# Nanobody design against a Solirubrobacterales cupin domain-containing protein

Target, a cupin domain-containing protein from Solirubrobacterales: MSTPTDGPALVANPDLLTLELKTAHELDDVREGEPQAFYTELYSDDVAETGVWEVTPGEFAGDKFGASEVMLVLKGEATITSEDGTTIELRPGVSFVTPDGWRGRWKVRETVRKMYVIWKHAA

Starting nanobody, numbered sequentially along its chain: QVQLVESGGGLVQPGGRLRLSCAASGFDFSAANMQWYRQSPGTERELVAAITKFLGAKDYGDSVKGRFTISRDNAKTTVYLEMNSLKPEDTATYYCSATYRKRDYWGRGTQVTVSS

Predicted structure:
């Protein structure tokens, strides 16, 4: 374990648009299609994780509990519908946050790739 | 200090079911990746199932896919393994494992025996 005074090296990440996504992610309550999701973690510590995630077309549930997530869409097309009926249209360049306690649904029309940051809240 | 305590093992007939639990303490469970491994005498430990911290992404060994399910309860700091359609080949010592701050921690294991 290095100390902060040792000048830690810059962590460089690969091209996020072409990064190979190695780990499957099981989706909840799929109602349309057969969406499949994969991700690769880029960095994590005790409080946060960053990575790239991708999901093929379909319709499924999403939620956040104990953590919030900020996302930047890199590719694809989808509609996010919050439990309260609010909707967001996803396309490359759009960012959005699912705060702690959020519930909603994803409807993916073209495979979505996103960069994400998830951070936990104090218990 | 980190502790992982497995329970729920035992003797079961082929086709049977068991639920393993792993109670964790001494670290921030919500920030740890959790795994189940198993080992039979004379073999290397093999990954059975894994579940990641924040995303909750799950992965399974090929021989158990479709039969076993991993889950976690962060409020109870416990990871579970639901084992269905058990086969004699599943006989092994099952170990709970945690990866926390790039270090791996292991439980003492619980024996699962599937015999006709």
């Amino acid at each position: 374990m290095s100390t902060p005074t040792d000048g830690p090296a810059l962590v460089a990440n690969p091209d996020l648009l072409t990064l190979e996504l190695k780990t499957a992610h099981e989706l909840d309550d799929v109602r349309e299609g057969e969406p499949q999701a994969f991700y690769t973690e880029l960095y994590s510590d005790d409080v946060a994780e960053t990575g790239v995630w991708e999901v093929t077309p379909g319709e499924f549930a999403g939620d956040k509990f104990g953590a919030s997530e900020v996302m930047l869409v890199l590719k694809g097309e989808a509609t996010i519908t919050s439990e309260d009926g609010t909707t967001i249209e996803l396309r490359p360049g759009v960012s959005f946050v699912t705060p702690d306690g959020w519930r909603g649904r994803w409807k993916v029309r073209e495979t979505v790739r996103k960069m994400y940051v998830i951070w936990k809240h104090a218990a | 200090q980190v502790q992982l305590v497995e329970s729920g093992g035992g003797l079961v007939q082929p086709g049977g079911r068991l639920r393993l639990s792993c109670a964790a303490s001494g670290f921030d469970f919500s920030a740890a990746n959790m795994q189940w491994y198993r080992q039979s005498p004379g073999t290397e430990r093999e990954l059975v199932a894994a579940i990641t911290k924040f995303l909750g992404a799950k992965d399974y060994g090929d021989s158990v896919k479709g039969r076993f399910t991993i889950s976690r309860d962060n409020a109870k700091t416990t990871v579970y393994l639901e084992m269905n359609s058990l086969k004699p080949e599943d006989t092994a010592t099952y170990y709970c494992s945690a990866t926390y701050r790039k270090r791996d921690y292991w439980g003492r294991g619980t024996q699962v025996t599937v015999s006709s």

The structures and binding effects described here, however plausible, were computed and not measured.

## Trial 1: T52W and F54Y

Both changes enlarged CDR2 residues. T52 only grazed the target's Y39, while F54 lay against the target's V47, A48, E49, I118 and K120. The variant ranked lower than the starting design, which remained the current lead. It could not be placed reliably on the target, so its contacts were unknown. Tryptophan may have been too bulky, or the tyrosine hydroxyl may have disturbed a close, partly nonpolar fit.

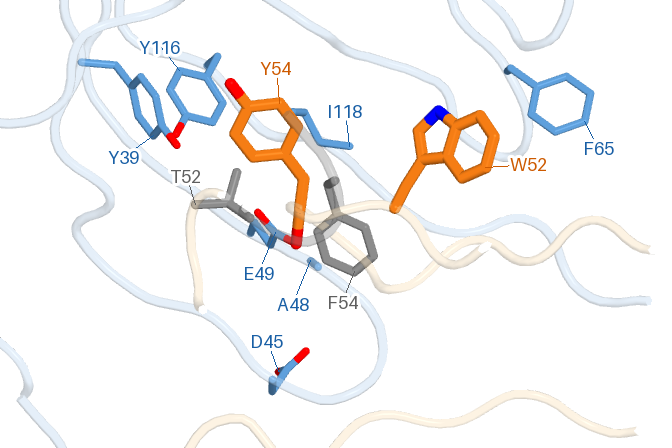
T52W and F54Y with target residues including Y39, A48, E49 and I118, showing old side chains in gray, new ones in orange and the target's residues in blue. Here and below, any dashes link polar atoms that lie close in one sampled model; only those that persist from model to model count as bonds in the text.

## Trial 2: A57G and K58S

In CDR2, A57 rested on the target's H25 and Y39, and K58 brushed the target's A24 and E26. Shortening both was computed to be unfavorable, and neither change was kept. No dependable binding arrangement emerged. Glycine removes a methyl group and loosens the backbone, while serine gives up a positive charge near an acid, so either could have been responsible.

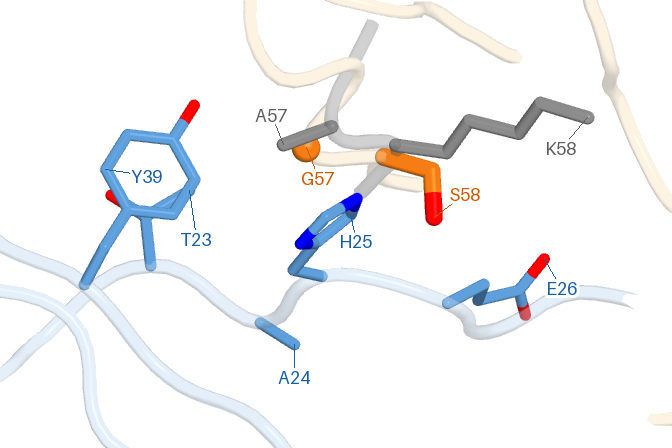
A57G and K58S with the target's A24, H25, E26 and Y39.

## Trial 3: D28E and K58R

These changes preserved charge. The binder's D28, in CDR1, formed a salt bridge with the target's K120, and K58 had only its faint contact with the target's A24 and E26. Computed binding went up, and the variant became the current lead.

E28 kept the salt bridge and also touched the target's D46, while R58 made a backbone-to-backbone hydrogen bond with the target's E26. Nearby, the binder's K53 gained a salt bridge to the target's E41 and contact with E49, but lost a hydrogen bond to the backbone of D45. The binder's T52 settled against the target's Y39 as L55 and A57 left it. A backbone bond does not require arginine, so the benefit may have come from a general reseating of CDR2, which could not be assigned to either change.

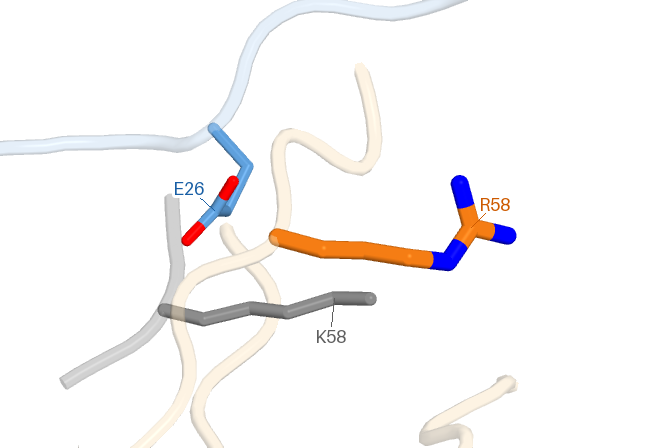
K58R with the target's E26.

## Trial 4: L55E and R101Y

L55 in CDR2 now lay against the target's K64 and I118, and R101 in CDR3 formed a salt bridge with the target's D46. With both replaced, predicted affinity was much lower, and the current lead stood. The modelled placement was unreliable. Tyrosine could not preserve the ion pair, and glutamate at 55 may have been repelled by the target's E69 despite the lysines nearby.

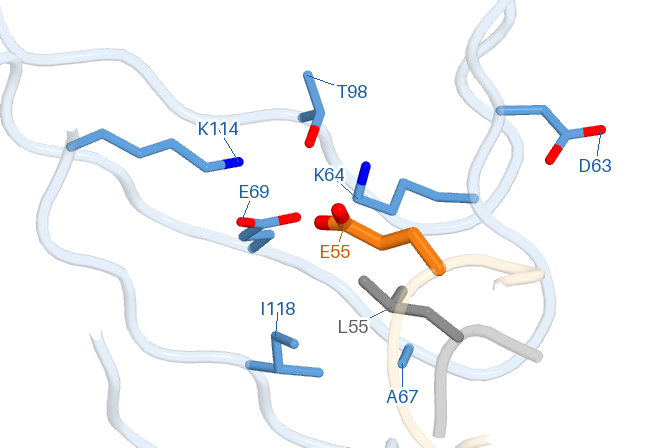
L55E, laid onto the earlier design's pose, with target residues including K64, E69, K114 and I118.

## Trial 5: F54L and L55I

Both positions stayed hydrophobic. The binder's F54 covered the target's D46 through E49 along with I118 and K120, and L55 touched the target's K64 and I118. The pair was predicted to be very harmful and was dropped. Although no trustworthy complex was obtained, the result suggested that hydrophobicity alone was insufficient: leucine lacks the flat ring of phenylalanine, and isoleucine branches closer to the backbone than leucine.

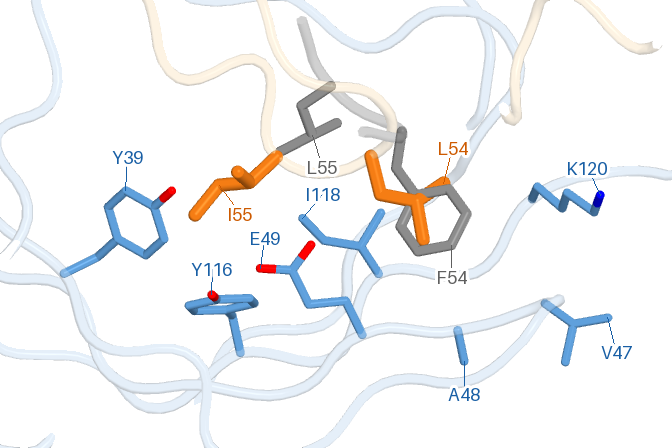
F54L and L55I with target residues including V47, A48, E49, I118 and K120.

## Trial 6: A31Y and F54E

A31 in CDR1 sat against the target's D46, at the edge of the patch covered by the binder's F54. This variant ranked far below the current lead and was set aside. Its position on the target was uncertain. Glutamate at 54 would bring a negative charge to a site bordered by the target's D46 and E49, and tyrosine may not have fitted where alanine had.

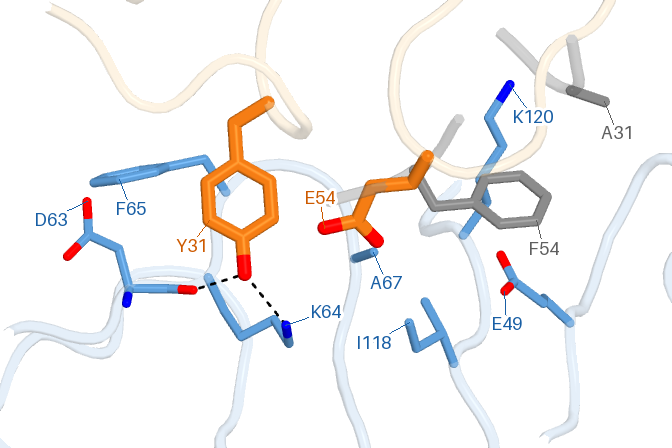
A31Y and F54E with target residues including E49, K64, I118 and K120.

## Trial 7: F54Y and R58A

This trial added a hydroxyl to the binder's F54, on the patch around the target's V47 and I118, and truncated R58, whose backbone bonded to the target's E26. Computed binding fell sharply, leaving the current lead in place. No reliable structure showed why. Alanine can make the same backbone bond, so the cost may have come from the hydroxyl or from losing a positive side chain near an acidic target loop.

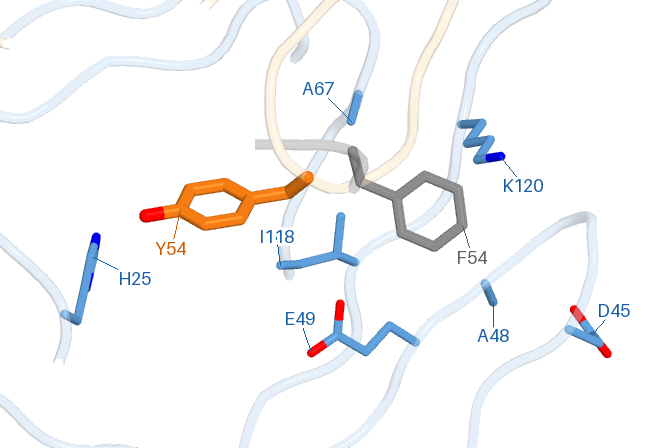
F54Y with target residues including A48, E49, I118 and K120.

## Trial 8: K53Y and R58N

Two positive charges were removed from CDR2. K53 formed salt bridges with the target's E41 and E49 and a hydrogen bond with S44, while R58 had its backbone bond to the target's E26. The changes were computed to be strongly unfavorable and were discarded. The variant had no well-defined binding mode. Losing lysine's grip on the target's glutamates was a likely cause, though R58N may have contributed.

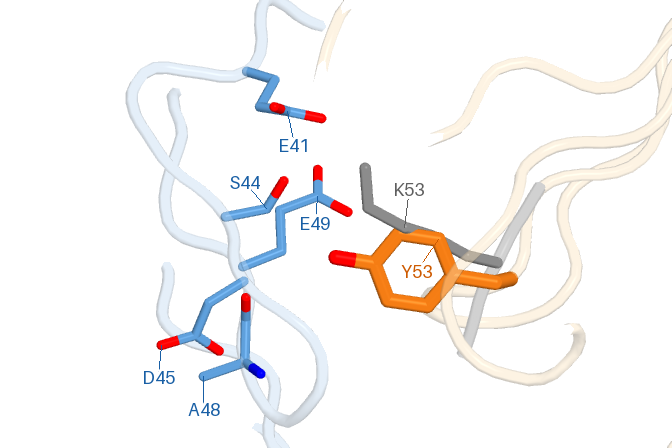
K53Y, laid onto the earlier design's pose, with target residues including E41, S44 and E49.

## Trial 9: E28F and L55M

The binder's E28 touched the target's D46 and paired with K120, and L55 contacted the target's K64 and I118. Predicted affinity was far lower for the variant, so the current lead was retained. The complex could not be modelled with confidence. Phenylalanine necessarily gave up the salt bridge, a plausible penalty that could not be separated from the effect of the more flexible methionine.

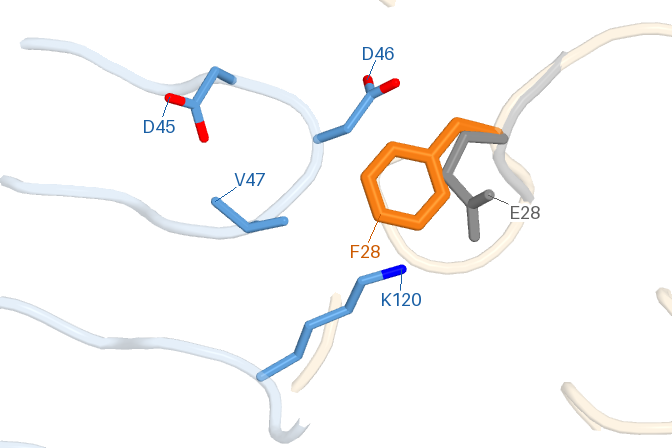
E28F, laid onto the earlier design's pose, with the target's D45, D46, V47 and K120.

## Trial 10: L55Y and D59E

Both CDR2 side chains grew: L55, next to the target's K64 and I118, and D59, against the target's A24 and H25. The variant ranked lower and was not carried forward.

The binder shifted on the target. Y55 lay against the target's H25, Y39, W53, Y116 and I118, with hydrogen bonds to E69 and K114 and a backbone hydrogen bond to H25. The binder's T52 gained a hydrogen bond to the target's Y39, F54 reached the target's A67, and R58 formed a salt bridge with the target's E26. However, E59 had no lasting contact, the binder's E28 and S30 both lost the target's K120, and E28 also left the target's D46. The gains in CDR2 apparently did not repay these losses.

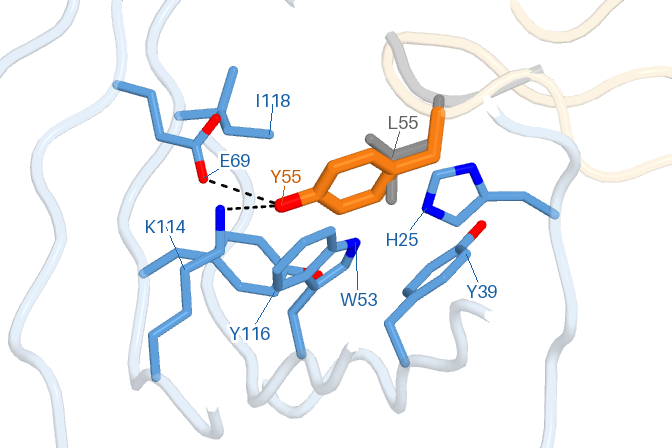
L55Y, with the old binder laid onto the new pose, among target residues including H25, Y39, W53, E69 and K114.

## Trial 11: S30T and Y100F

S30 in CDR1 hydrogen-bonded to the target's K120, and Y100 in CDR3 both touched and hydrogen-bonded to the target's D46. Adding a methyl to one and removing the hydroxyl from the other was predicted to be very harmful, and both changes were rejected. No credible placement was found. Phenylalanine has no hydroxyl to offer an aspartate, and threonine's branch may have misaligned the bond to lysine.

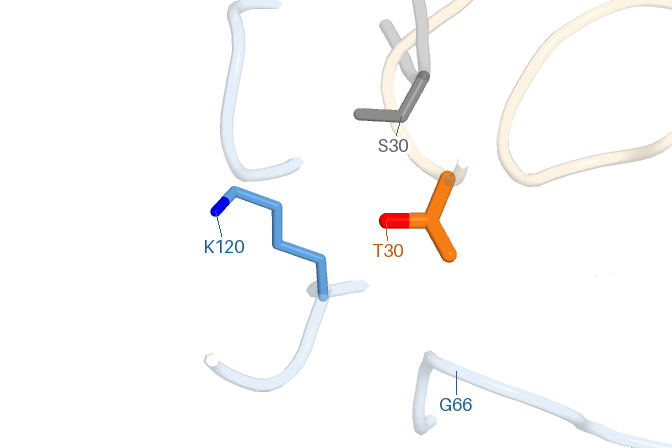
S30T with the target's G66 and K120.

## Trial 12: F54Y and A57N

The binder's F54 occupied its patch around the target's V47 and I118, and A57 touched the target's H25. Making both larger and more polar sent computed binding far down, and the current lead was unchanged. The interface was again unresolved. F54Y had now lost with three different partners, which suggested that the hydroxyl was poorly tolerated, although it was never tested alone.

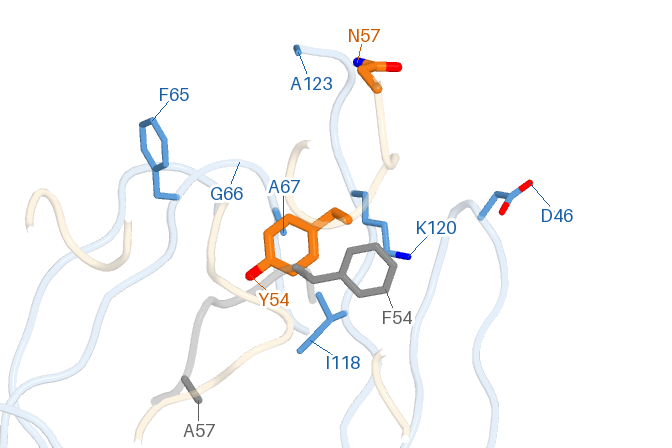
F54Y and A57N with target residues including D46, A67, I118 and K120.

## Trial 13: E28S and Y100I

The binder's E28 and Y100 both touched the target's D46, with Y100 hydrogen-bonding to it and E28 forming a salt bridge to the target's K120. The variant ranked much lower and was abandoned. Its modelled contacts could not be trusted, but serine lacks the charge and isoleucine the hydroxyl for those bonds. As in trials 9 and 11, polar links to this part of the target seemed to matter.

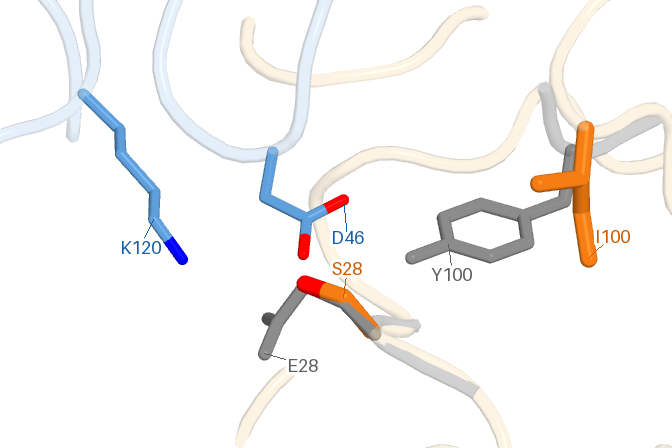
E28S and Y100I, laid onto the earlier design's pose, with the target's D46 and K120.

## Trial 14: S30R and L55F

Larger residues replaced the binder's S30, hydrogen-bonded to the target's K120, and L55, beside the target's K64 and I118. The combination was computed to be highly unfavorable and was not kept. No convincing bound structure resulted. Arginine may have been repelled by K120, and phenylalanine would add bulk with no polar group for the charged target residues around position 55.

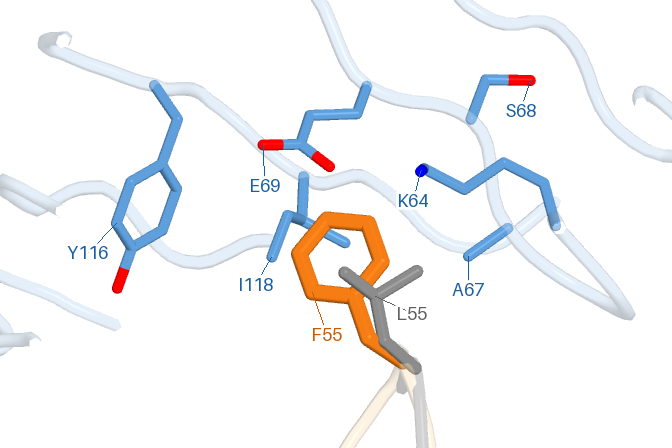
L55F, laid onto the earlier design's pose, with target residues including K64, E69, Y116 and I118.

## Trial 15: L55R and R103E

L55 contacted the target's K64 and I118, whereas R103 in CDR3 had no persistent contact with the target. Predicted affinity was higher, and this variant became the current lead.

R55 kept the contact with I118 and formed a salt bridge with the target's E69, despite coming close to the like charges of the target's K64 and K114. The binder's framework residue K65 also reached the target's E26. Arginine probably suited the site because its long stem could lie on nonpolar surface while its tip met the acid. E103 made no regular contact, but an indirect contribution could not be excluded.

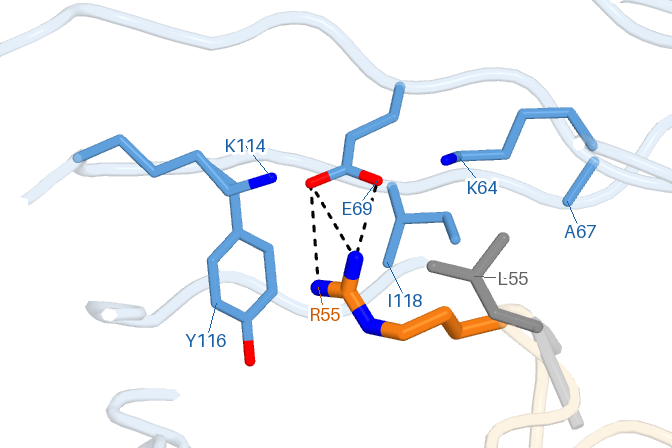
L55R with target residues including K64, E69, K114, Y116 and I118.

## Trial 16: E28D and T52S

E28D restored the binder's original aspartate where glutamate had touched the target's D46 and paired with K120. T52S removed a methyl from a residue that only skimmed the target's Y39. The pair was predicted to be helpful and was adopted into the current lead.

The binder's D28 kept the salt bridge, though close to the like charge of the target's D46, and S52 still only skimmed Y39. The binder's K53 lost some close contact with the target's E49, and K65 lost its contact and salt bridge with the target's E26. These contacts did not explain the improvement.

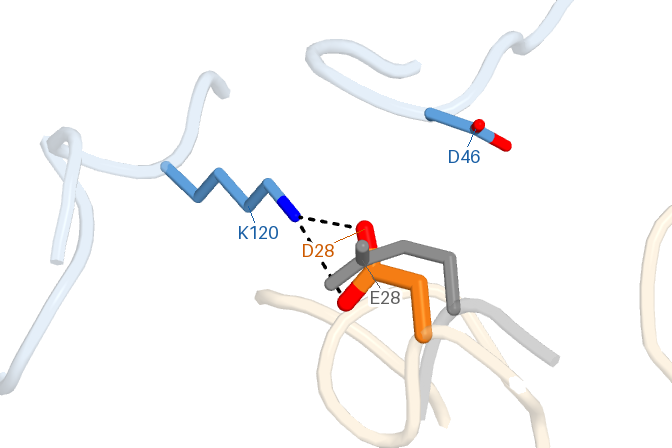
E28D with the target's D46 and K120.

## The best design and what the target wants

The design from trial 16 was the best overall: QVQLVESGGGLVQPGGRLRLSCAASGFDFSAANMQWYRQSPGTERELVAAISKFRGARDYGDSVKGRFTISRDNAKTTVYLEMNSLKPEDTATYYCSATYRKEDYWGRGTQVTVSS

It differed from the start by T52S, L55R, K58R and R103E, ranked far higher, and had a confidently predicted interface.

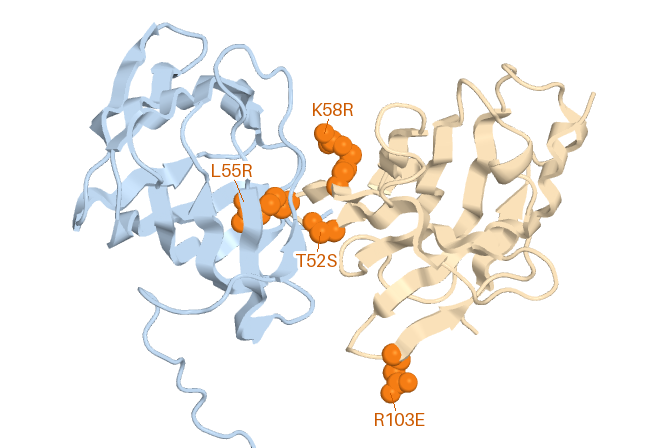
The whole final complex, with the target in pale blue, the binder in pale orange and the side chains that differ from the start as orange spheres.

Every trial combined two changes, so the preferences at individual positions remained inferences. The predictions favored a CDR2 built around phenylalanine at 54, over the target's V47, A48 and I118, flanked by positive side chains: K53 for the target's E41 and E49, and R55 for the target's E69, with its stem against Y116 and I118. Further along the binder, a small A57 met the target's H25 and Y39, D59 touched A24, and Y60 touched E26. R58 bonded to the backbone of the target's E26 and, in the final design, formed a salt bridge with the target's own D28.

In CDR1, the predictions favored an acid at 28 and serine at 30, both engaging the target's K120. The target's D46 was best served by a small A31, a hydrogen-bonding Y100 and a positive R101.

On this computed evidence, the changes to avoid were replacing F54, even with tyrosine, removing the positive charges at 53, 58 or 101, and giving up the binder's polar links to the target's K120 and D46. Extra bulk at 30, 31, 52 or 57 appeared only in losing variants, as did acidic, aromatic or alternative nonpolar residues at 55.